Biochemist: The target is a DUF1579 domain-containing protein from Comamonadaceae.

Its sequence: MKRRVAVLALAIAGPALAQAPCPLLGEITPEMLLGLWQAELPGQWDTSTLQLVKHPEYAGSFRGTLQRGDRSWQVAGEFTDGEFLLEESADGRRIAAAWAGEIVEGSCGREIRGTWTRDGESQGGPFVLRRM

The starting binder: QNFKHVFKNFWRYKKEIKQLAKEIAKSPEKEELKLIEETVKELAKKKPELTEDDLENIKQFLKRQVARQ

Modelled complex:
């Protein structure tokens, strides 16, 4: 009976899903996070664009830019042990703000949430990154 | 556009600095700031290539990481 075989296959991936499987949270690699993200930052009414590229020297690490309005910020970060860390700077020397977050479970690696904290402050606000 | 050197020295030692944060977090909370300051002074002594900006970045990173433990 074709239905019984199809039902067993549905336990893994349903027959109506003709797309690549969504990676499990533990299968997501730093390389899968490269590219463009839409960023929502606390206290900012418009969105920002984050571009992540591979760090030339450190595996699992990122470099890139954050475009916030008409300004650009340099960033560097990493994704290690399920933790997304990013530091931003206007001059590439001093950290102006830091991001710490996790991939949202069930988002297939396409959404990251956490805390954005200005340098020198003890409390930050929530950020959201969404894959573009 | 000059990503080649973004946080160069800070990033070079970031793994060591993260481990130091884990060790500091094992101490009582009231001693954490003192231990962070002592750790930064020791790094400055052992790693003369670290600039004042590097050391301040490390100090603030340690504060954030210890608070997250």
């Amino acid at each position: 009976m074709k239905r019984r075989v199809a039902v067993l296959a549905l336990a893994i991936a349903g027959p109506a899903l003709a797309q690549a499987p969504c990676p499990l949270l533990g299968e997501i690699t730093p390389e899968m996070l490269l590219g463009l993200w839409q960023a929502e930052l606390p206290g900012q009414w418009d969105t920002s664009t984050l571009q992540l590229v591979k760090h030339p020297e450190y595996a699992g690490s990122f470099r890139g830019t954050l475009q916030r309005g008409d300004r650009s910020w340099q960033v560097a970060g990493e994704f290690t042990d399920g933790e997304f860390l990013l530091e931003e700077s206007a001059d590439g020397r001093r950290i102006a703000a830091a991001w710490a977050g996790e991939i949202v479970e069930g988002s297939c690696g396409r959404e990251i949430r956490g805390t954005w904290t200005r340098d020198g402050e003890s409390q930050g606000g929530p950020f959201v990154l969404r894959r573009m | 556009q000059n990503f080649k050197h973004v946080f160069k020295n800070f990033w070079r030692y970031k793994k060591e600095i993260k481990q130091l944060a884990k060790e500091i977090a094992k101490s009582p909370e009231k001693e954490e700031l003192k231990l962070i300051e002592e750790t930064v002074k020791e790094l400055a002594k052992k790693k003369p290539e670290l600039t004042e900006d590097d050391l301040e970045n490390i100090k603030q990173f340690l504060k954030r990481q210890v608070a997250r433990q």

Structural biologist: All the structures, and every gain or loss in binding, are computed predictions rather than measurements.

Biochemist: The first candidate puts phenylalanine in place of Arg64 and leucine in place of Arg68, in the binder's third helix. What happens?

Structural biologist: Those arginines form salt bridges with target Asp119 and Glu83, respectively. Replacing both brings a large predicted loss, so the starting design remains the parent. The new side chains still meet target Ala98 and Ala100, but nonpolar contact apparently cannot replace the charge pairs.

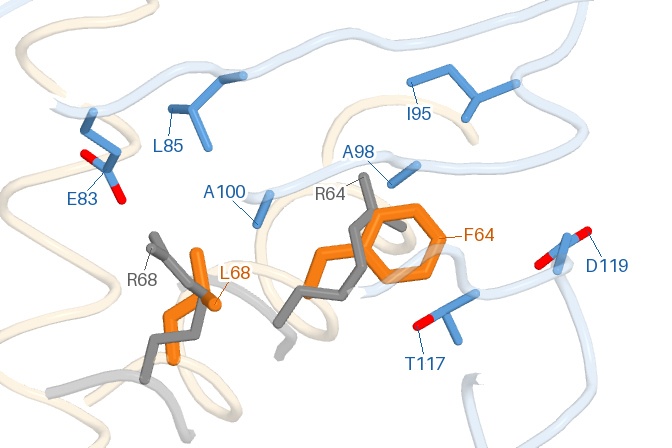
Phenylalanine in place of Arg64 and leucine in place of Arg68, with old side chains gray, new ones orange and target residues, including Glu83 and Asp119, blue. Dashes in these pictures mark polar contacts in a single prediction; a bond that most other predictions lack is treated as absent in the text.

Biochemist: What about tryptophan in place of Phe61, with methionine in place of Arg64?

Structural biologist: Phe61 only grazes target Glu87, while Arg64 pairs with target Asp119. This is a predicted loss. Trp61 hydrogen-bonds to Glu87, but the Asp119 bridge disappears again, a plausible cause, though neither change is tested alone.

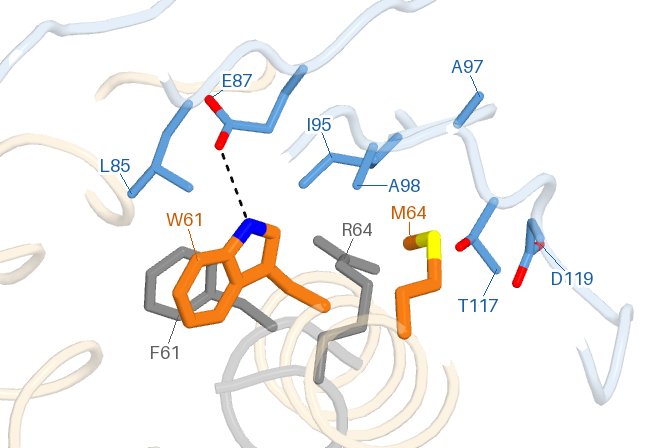
Tryptophan in place of Phe61 and methionine in place of Arg64, near target Glu87, Ala98 and Asp119.

Biochemist: And tyrosine in place of Phe3, in the binder's opening loop?

Structural biologist: Phe3 rests against target Gly64, Thr65 and Gln74, with a backbone hydrogen bond to Arg63. Predicted binding holds level, so the parent stays. Tyr3 leans on Arg63 instead, seemingly an even trade.

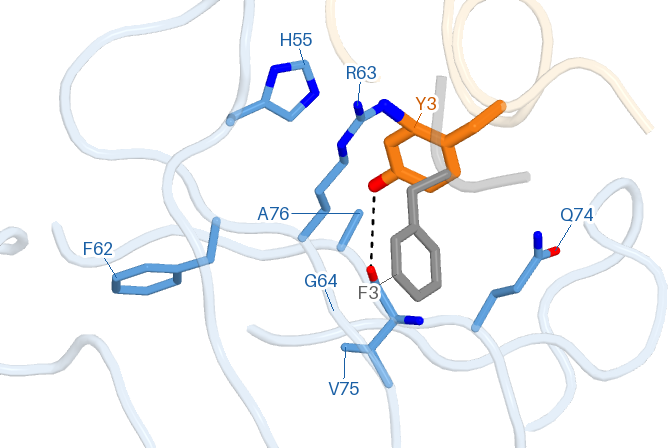
Tyrosine in place of Phe3, beside target Arg63, Gly64 and Gln74.

Biochemist: Suppose the third helix takes alanine in place of Asp53 and aspartate in place of Glu56?

Structural biologist: Asp53 bridges to target Arg93 and Arg94, and Glu56 touches Arg94. The prediction hardly moves. Asp56 now forms a salt bridge with Arg94, which may compensate for the missing acid.

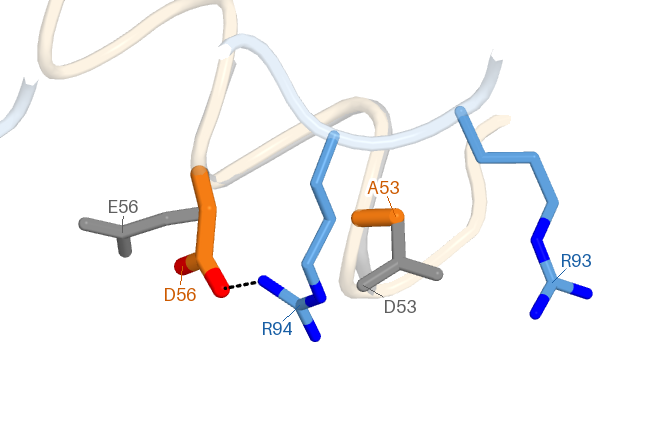
Alanine in place of Asp53 and aspartate in place of Glu56, with target Arg93 and Arg94.

Biochemist: How does glutamate in place of Gln19 fare?

Structural biologist: This first-helix residue has no lasting contact with the target, and there is no predicted gain or loss. Glutamate finds no partner either, which probably explains it.

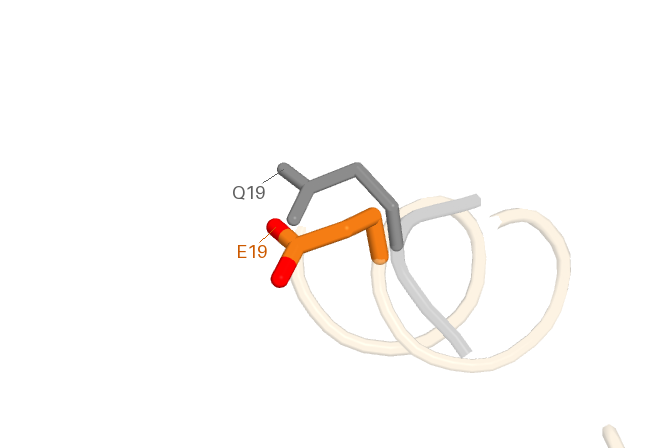
Glutamate in place of Gln19, with no target residue near enough to show.

Biochemist: In the same helix, what does asparagine in place of Lys14 do?

Structural biologist: Lys14 makes a salt bridge with target Glu87. The change gives a predicted loss. Asn14 hydrogen-bonds to target Glu78, but a short, neutral amide likely suits this acidic patch less well.

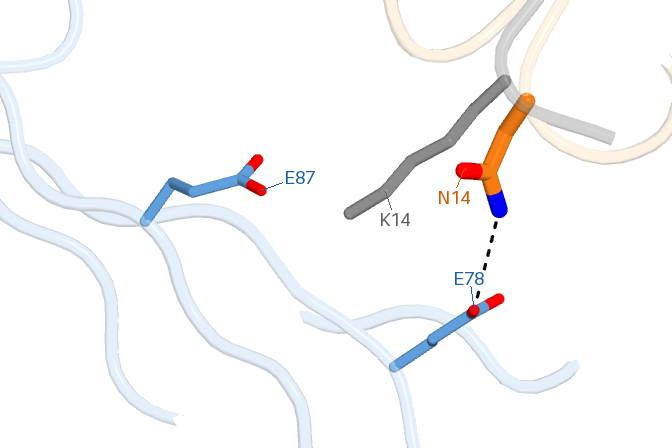
Asparagine in place of Lys14, near target Glu78 and Glu87.

Biochemist: And lysine in place of nearby Arg12?

Structural biologist: Arg12 just brushes target Tyr58. Predicted binding is about the same. Lysine keeps both the charge and that glancing contact, so little seems to be at stake.

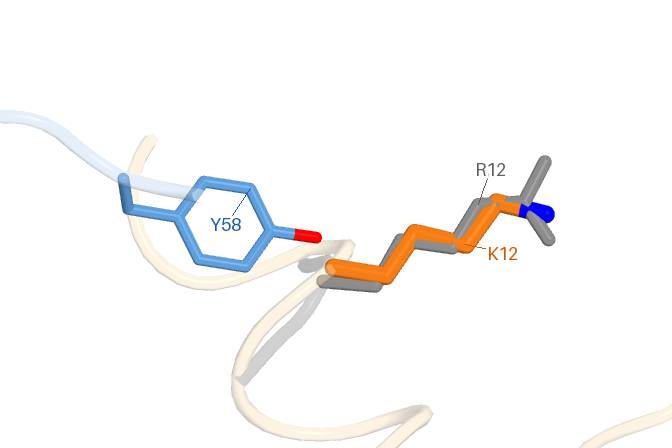
Lysine in place of Arg12, beside target Tyr58.

Biochemist: Back in the opening loop, what about proline in place of Val6?

Structural biologist: Val6 lies against target Gln74. Here there is a predicted gain, and this candidate becomes the parent. Pro6 keeps that contact and adds target Gly92, while binder His5 hydrogen-bonds to target His55. Proline restricts the backbone, perhaps holding the loop in a shape that fits.

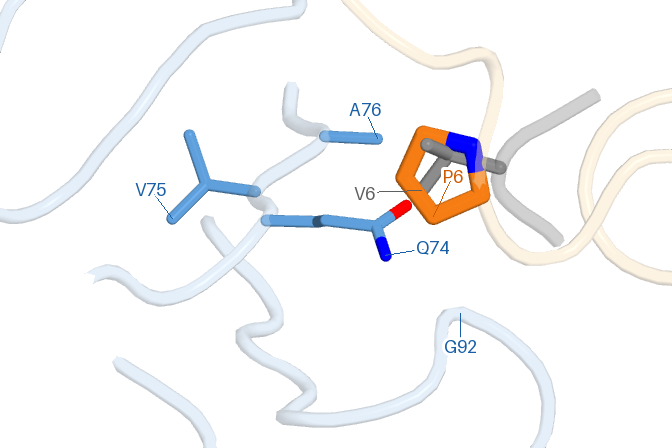
Proline in place of Val6, with target Gln74 and Gly92.

Biochemist: What comes of lysine in place of Asp53?

Structural biologist: Asp53 still pairs with target Arg93 and Arg94. Reversing its charge causes a large predicted loss. The modelled arrangement is too uncertain to describe new contacts, but repulsion from the arginines is a reasonable inference.

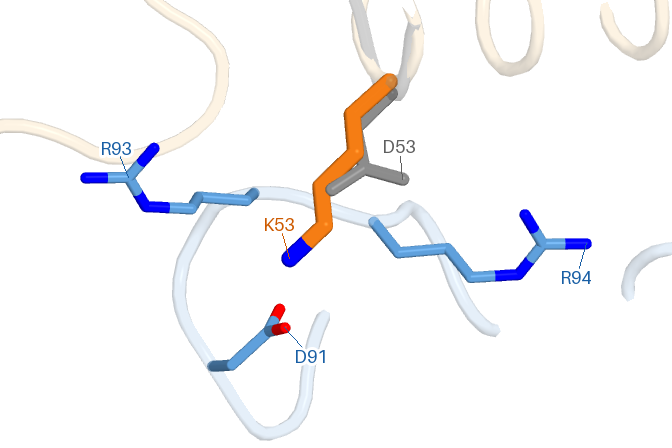
Lysine in place of Asp53, with target Arg93 and Arg94.

Biochemist: How about leucine in place of Phe10, together with histidine in place of Glu32?

Structural biologist: Phe10, in the first helix, sits against target Ile95; Glu32, in the second, has no steady target partner. The pair yields a predicted gain, and both join Pro6 in the parent. Leu10 only skims Ile95, His32 stays off the interface, and binder Trp11 now reaches target Glu87. A smaller residue may let its neighbours settle, but neither change can be credited alone.

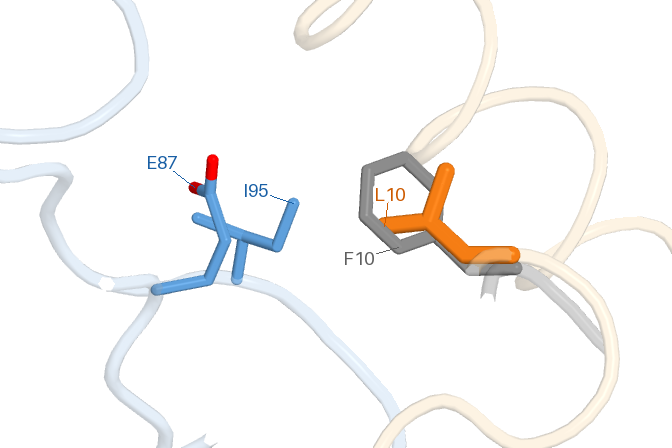
Leucine in place of Phe10, near target Glu87 and Ile95.

Biochemist: On this parent, what does lysine in place of Arg12 do?

Structural biologist: Arg12 still scarcely reaches target Tyr58, and again the prediction is essentially unchanged. Lysine's contact is equally faint, suggesting a peripheral position.

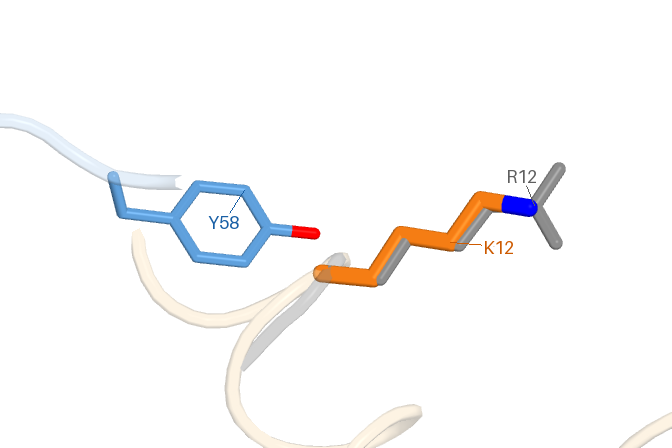
Lysine in place of Arg12, next to target Tyr58.

Biochemist: And proline in place of Phe3?

Structural biologist: Phe3 now contacts target Gln51, Val53 and Gly64, with its backbone bond to Arg63. Predicted binding stays level. Pro3 retains only Val53 and Gly64, so an aromatic ring appears dispensable here.

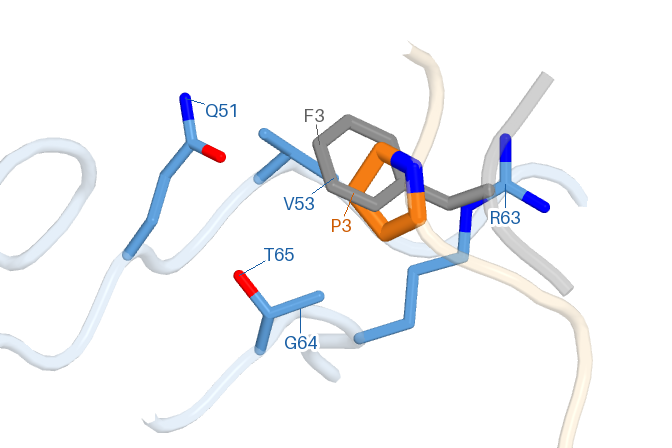
Proline in place of Phe3, with target Gln51, Val53, Arg63 and Gly64.

Biochemist: What about phenylalanine in place of Lys4, plus arginine in place of Lys14?

Structural biologist: Lys4, in the loop, touches target Gln74, and Lys14 now pairs with target Glu78. Neither a gain nor a loss is predicted. Phe4 makes a backbone hydrogen bond to target Arg63. Arg14 keeps the salt bridge and reaches target Tyr58 and Ser61, so either positive residue may serve.

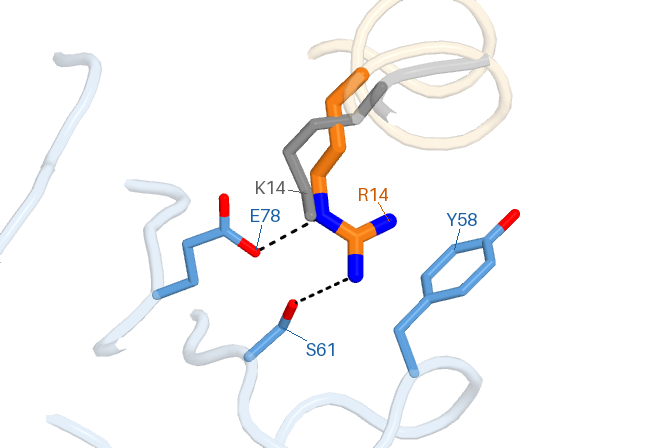
Arginine in place of Lys14, near target Tyr58, Ser61 and Glu78.

Biochemist: And tyrosine in place of Lys4, with asparagine in place of Lys14?

Structural biologist: Starting from the same contacts with target Gln74 and Glu78, this candidate suffers a large predicted loss. Tyr4 moves to target Gly92 and Arg93, binder Phe3 loses much of its footing, and Asn14 offers Glu78 only a hydrogen bond. The missing charge at 14 probably hurts again, and the shifted loop may add to it.

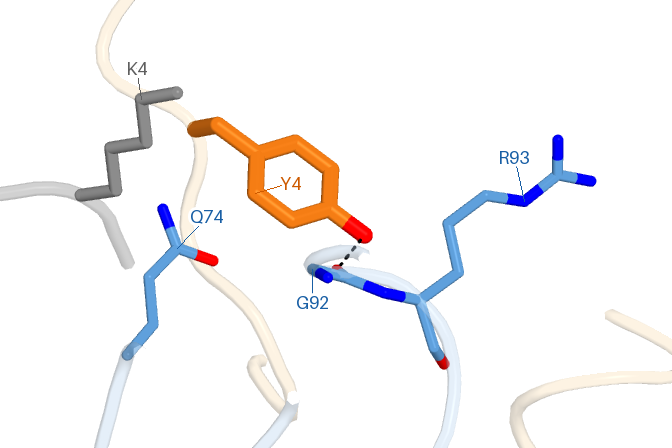
Tyrosine in place of Lys4, with the old binder overlaid on the new pose, near target Gln74, Gly92 and Arg93.

Biochemist: What happens with methionine in place of Trp11, in the first helix?

Structural biologist: Trp11 covers target Tyr58, Ala76, Gly77 and Glu87 and hydrogen-bonds to Ser61. The result is a predicted gain, carried into the parent. Met11 keeps Tyr58, Ala76 and Gly77, while binder Lys14 regains its bridge to target Glu87. A slimmer, flexible side chain may fit this strand surface while leaving room for the lysine.

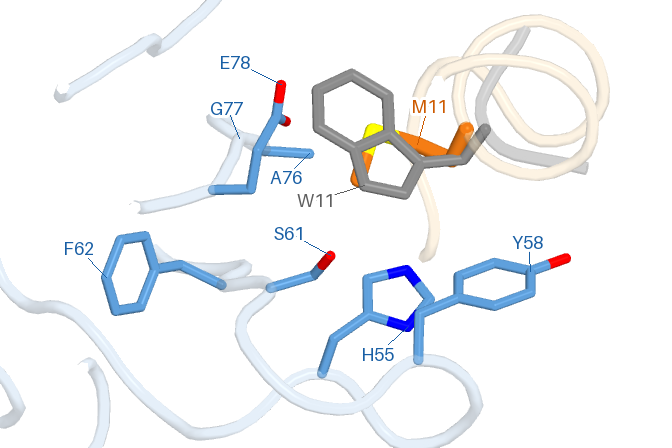
Methionine in place of Trp11, with target Tyr58, Ser61, Ala76 and Gly77.

Biochemist: Suppose the loop takes valine in place of His5 and isoleucine in place of Pro6?

Structural biologist: His5 touches target Pro56 and hydrogen-bonds to Arg63; Pro6 meets target Gln74, Ala76 and Gly92. The prediction is about even, so the parent stands. Val5 keeps only Pro56, and Ile6 adds target Val75, while binder Phe7 loses its backbone bond to Gly92. Extra packing may offset the lost bonds.

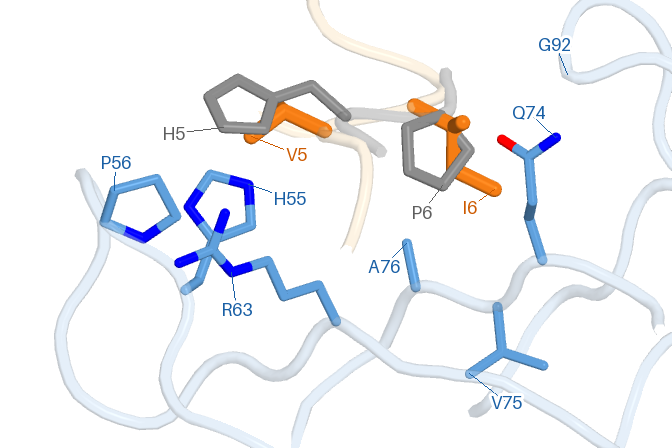
Valine in place of His5 and isoleucine in place of Pro6, near target Pro56, Arg63, Val75 and Gly92.

Biochemist: And asparagine in place of Leu10?

Structural biologist: Leu10 makes only light contact with target Glu87 and Ile95. The predicted loss is large. Asn10 hydrogen-bonds to Glu87, but binder Phe3 lets go of target Gln51 and Val53 and its bond to Arg63. A nonpolar residue here may help seat the loop, though the local contacts don't explain so big an effect.

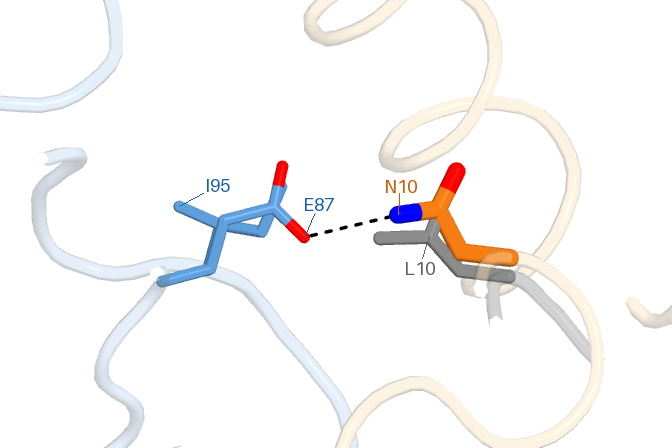
Asparagine in place of Leu10, beside target Glu87 and Ile95.

Biochemist: Which candidate ranks highest overall?

Structural biologist: The one carrying Pro6, Leu10, Met11 and His32. It shows a large predicted gain over the start, with a confidently modelled interface.

Its sequence: QNFKHPFKNLMRYKKEIKQLAKEIAKSPEKEHLKLIEETVKELAKKKPELTEDDLENIKQFLKRQVARQ

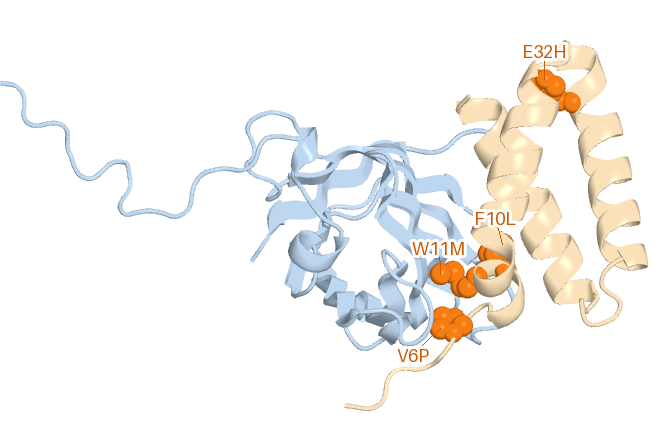
The final complex, with the target pale blue, the binder pale orange and side chains that differ from the start as orange spheres.

Biochemist: So what does this target want from a binder?

Structural biologist: The predictions favor nonpolar packing flanked by matched charges. Binder Pro6 and Met11 cover the strand around target Ala76, with proline preferred to valine and methionine to tryptophan. Position 10 does best nonpolar. Binder Phe7 lies across target Glu87 to Ser89, Gly92, Arg93 and Ile95, and binder Asn57 hydrogen-bonds to the backbone there, though neither is varied.

For charge, they favor positive side chains at binder 14 and 18, facing target Glu78 and, for 14, Glu87, and arginines at 64 and 68 for target Asp119 and Glu83. Of these, only 14 is tested alone. Target Arg93 and Arg94 call for an acid at binder 53, or perhaps 56. Binder positions 3, 12 and 19 tolerate the changes tried. The predictions argue against lysine at 53, asparagine at 10 or 14, and trading the third helix's arginines for nonpolar residues.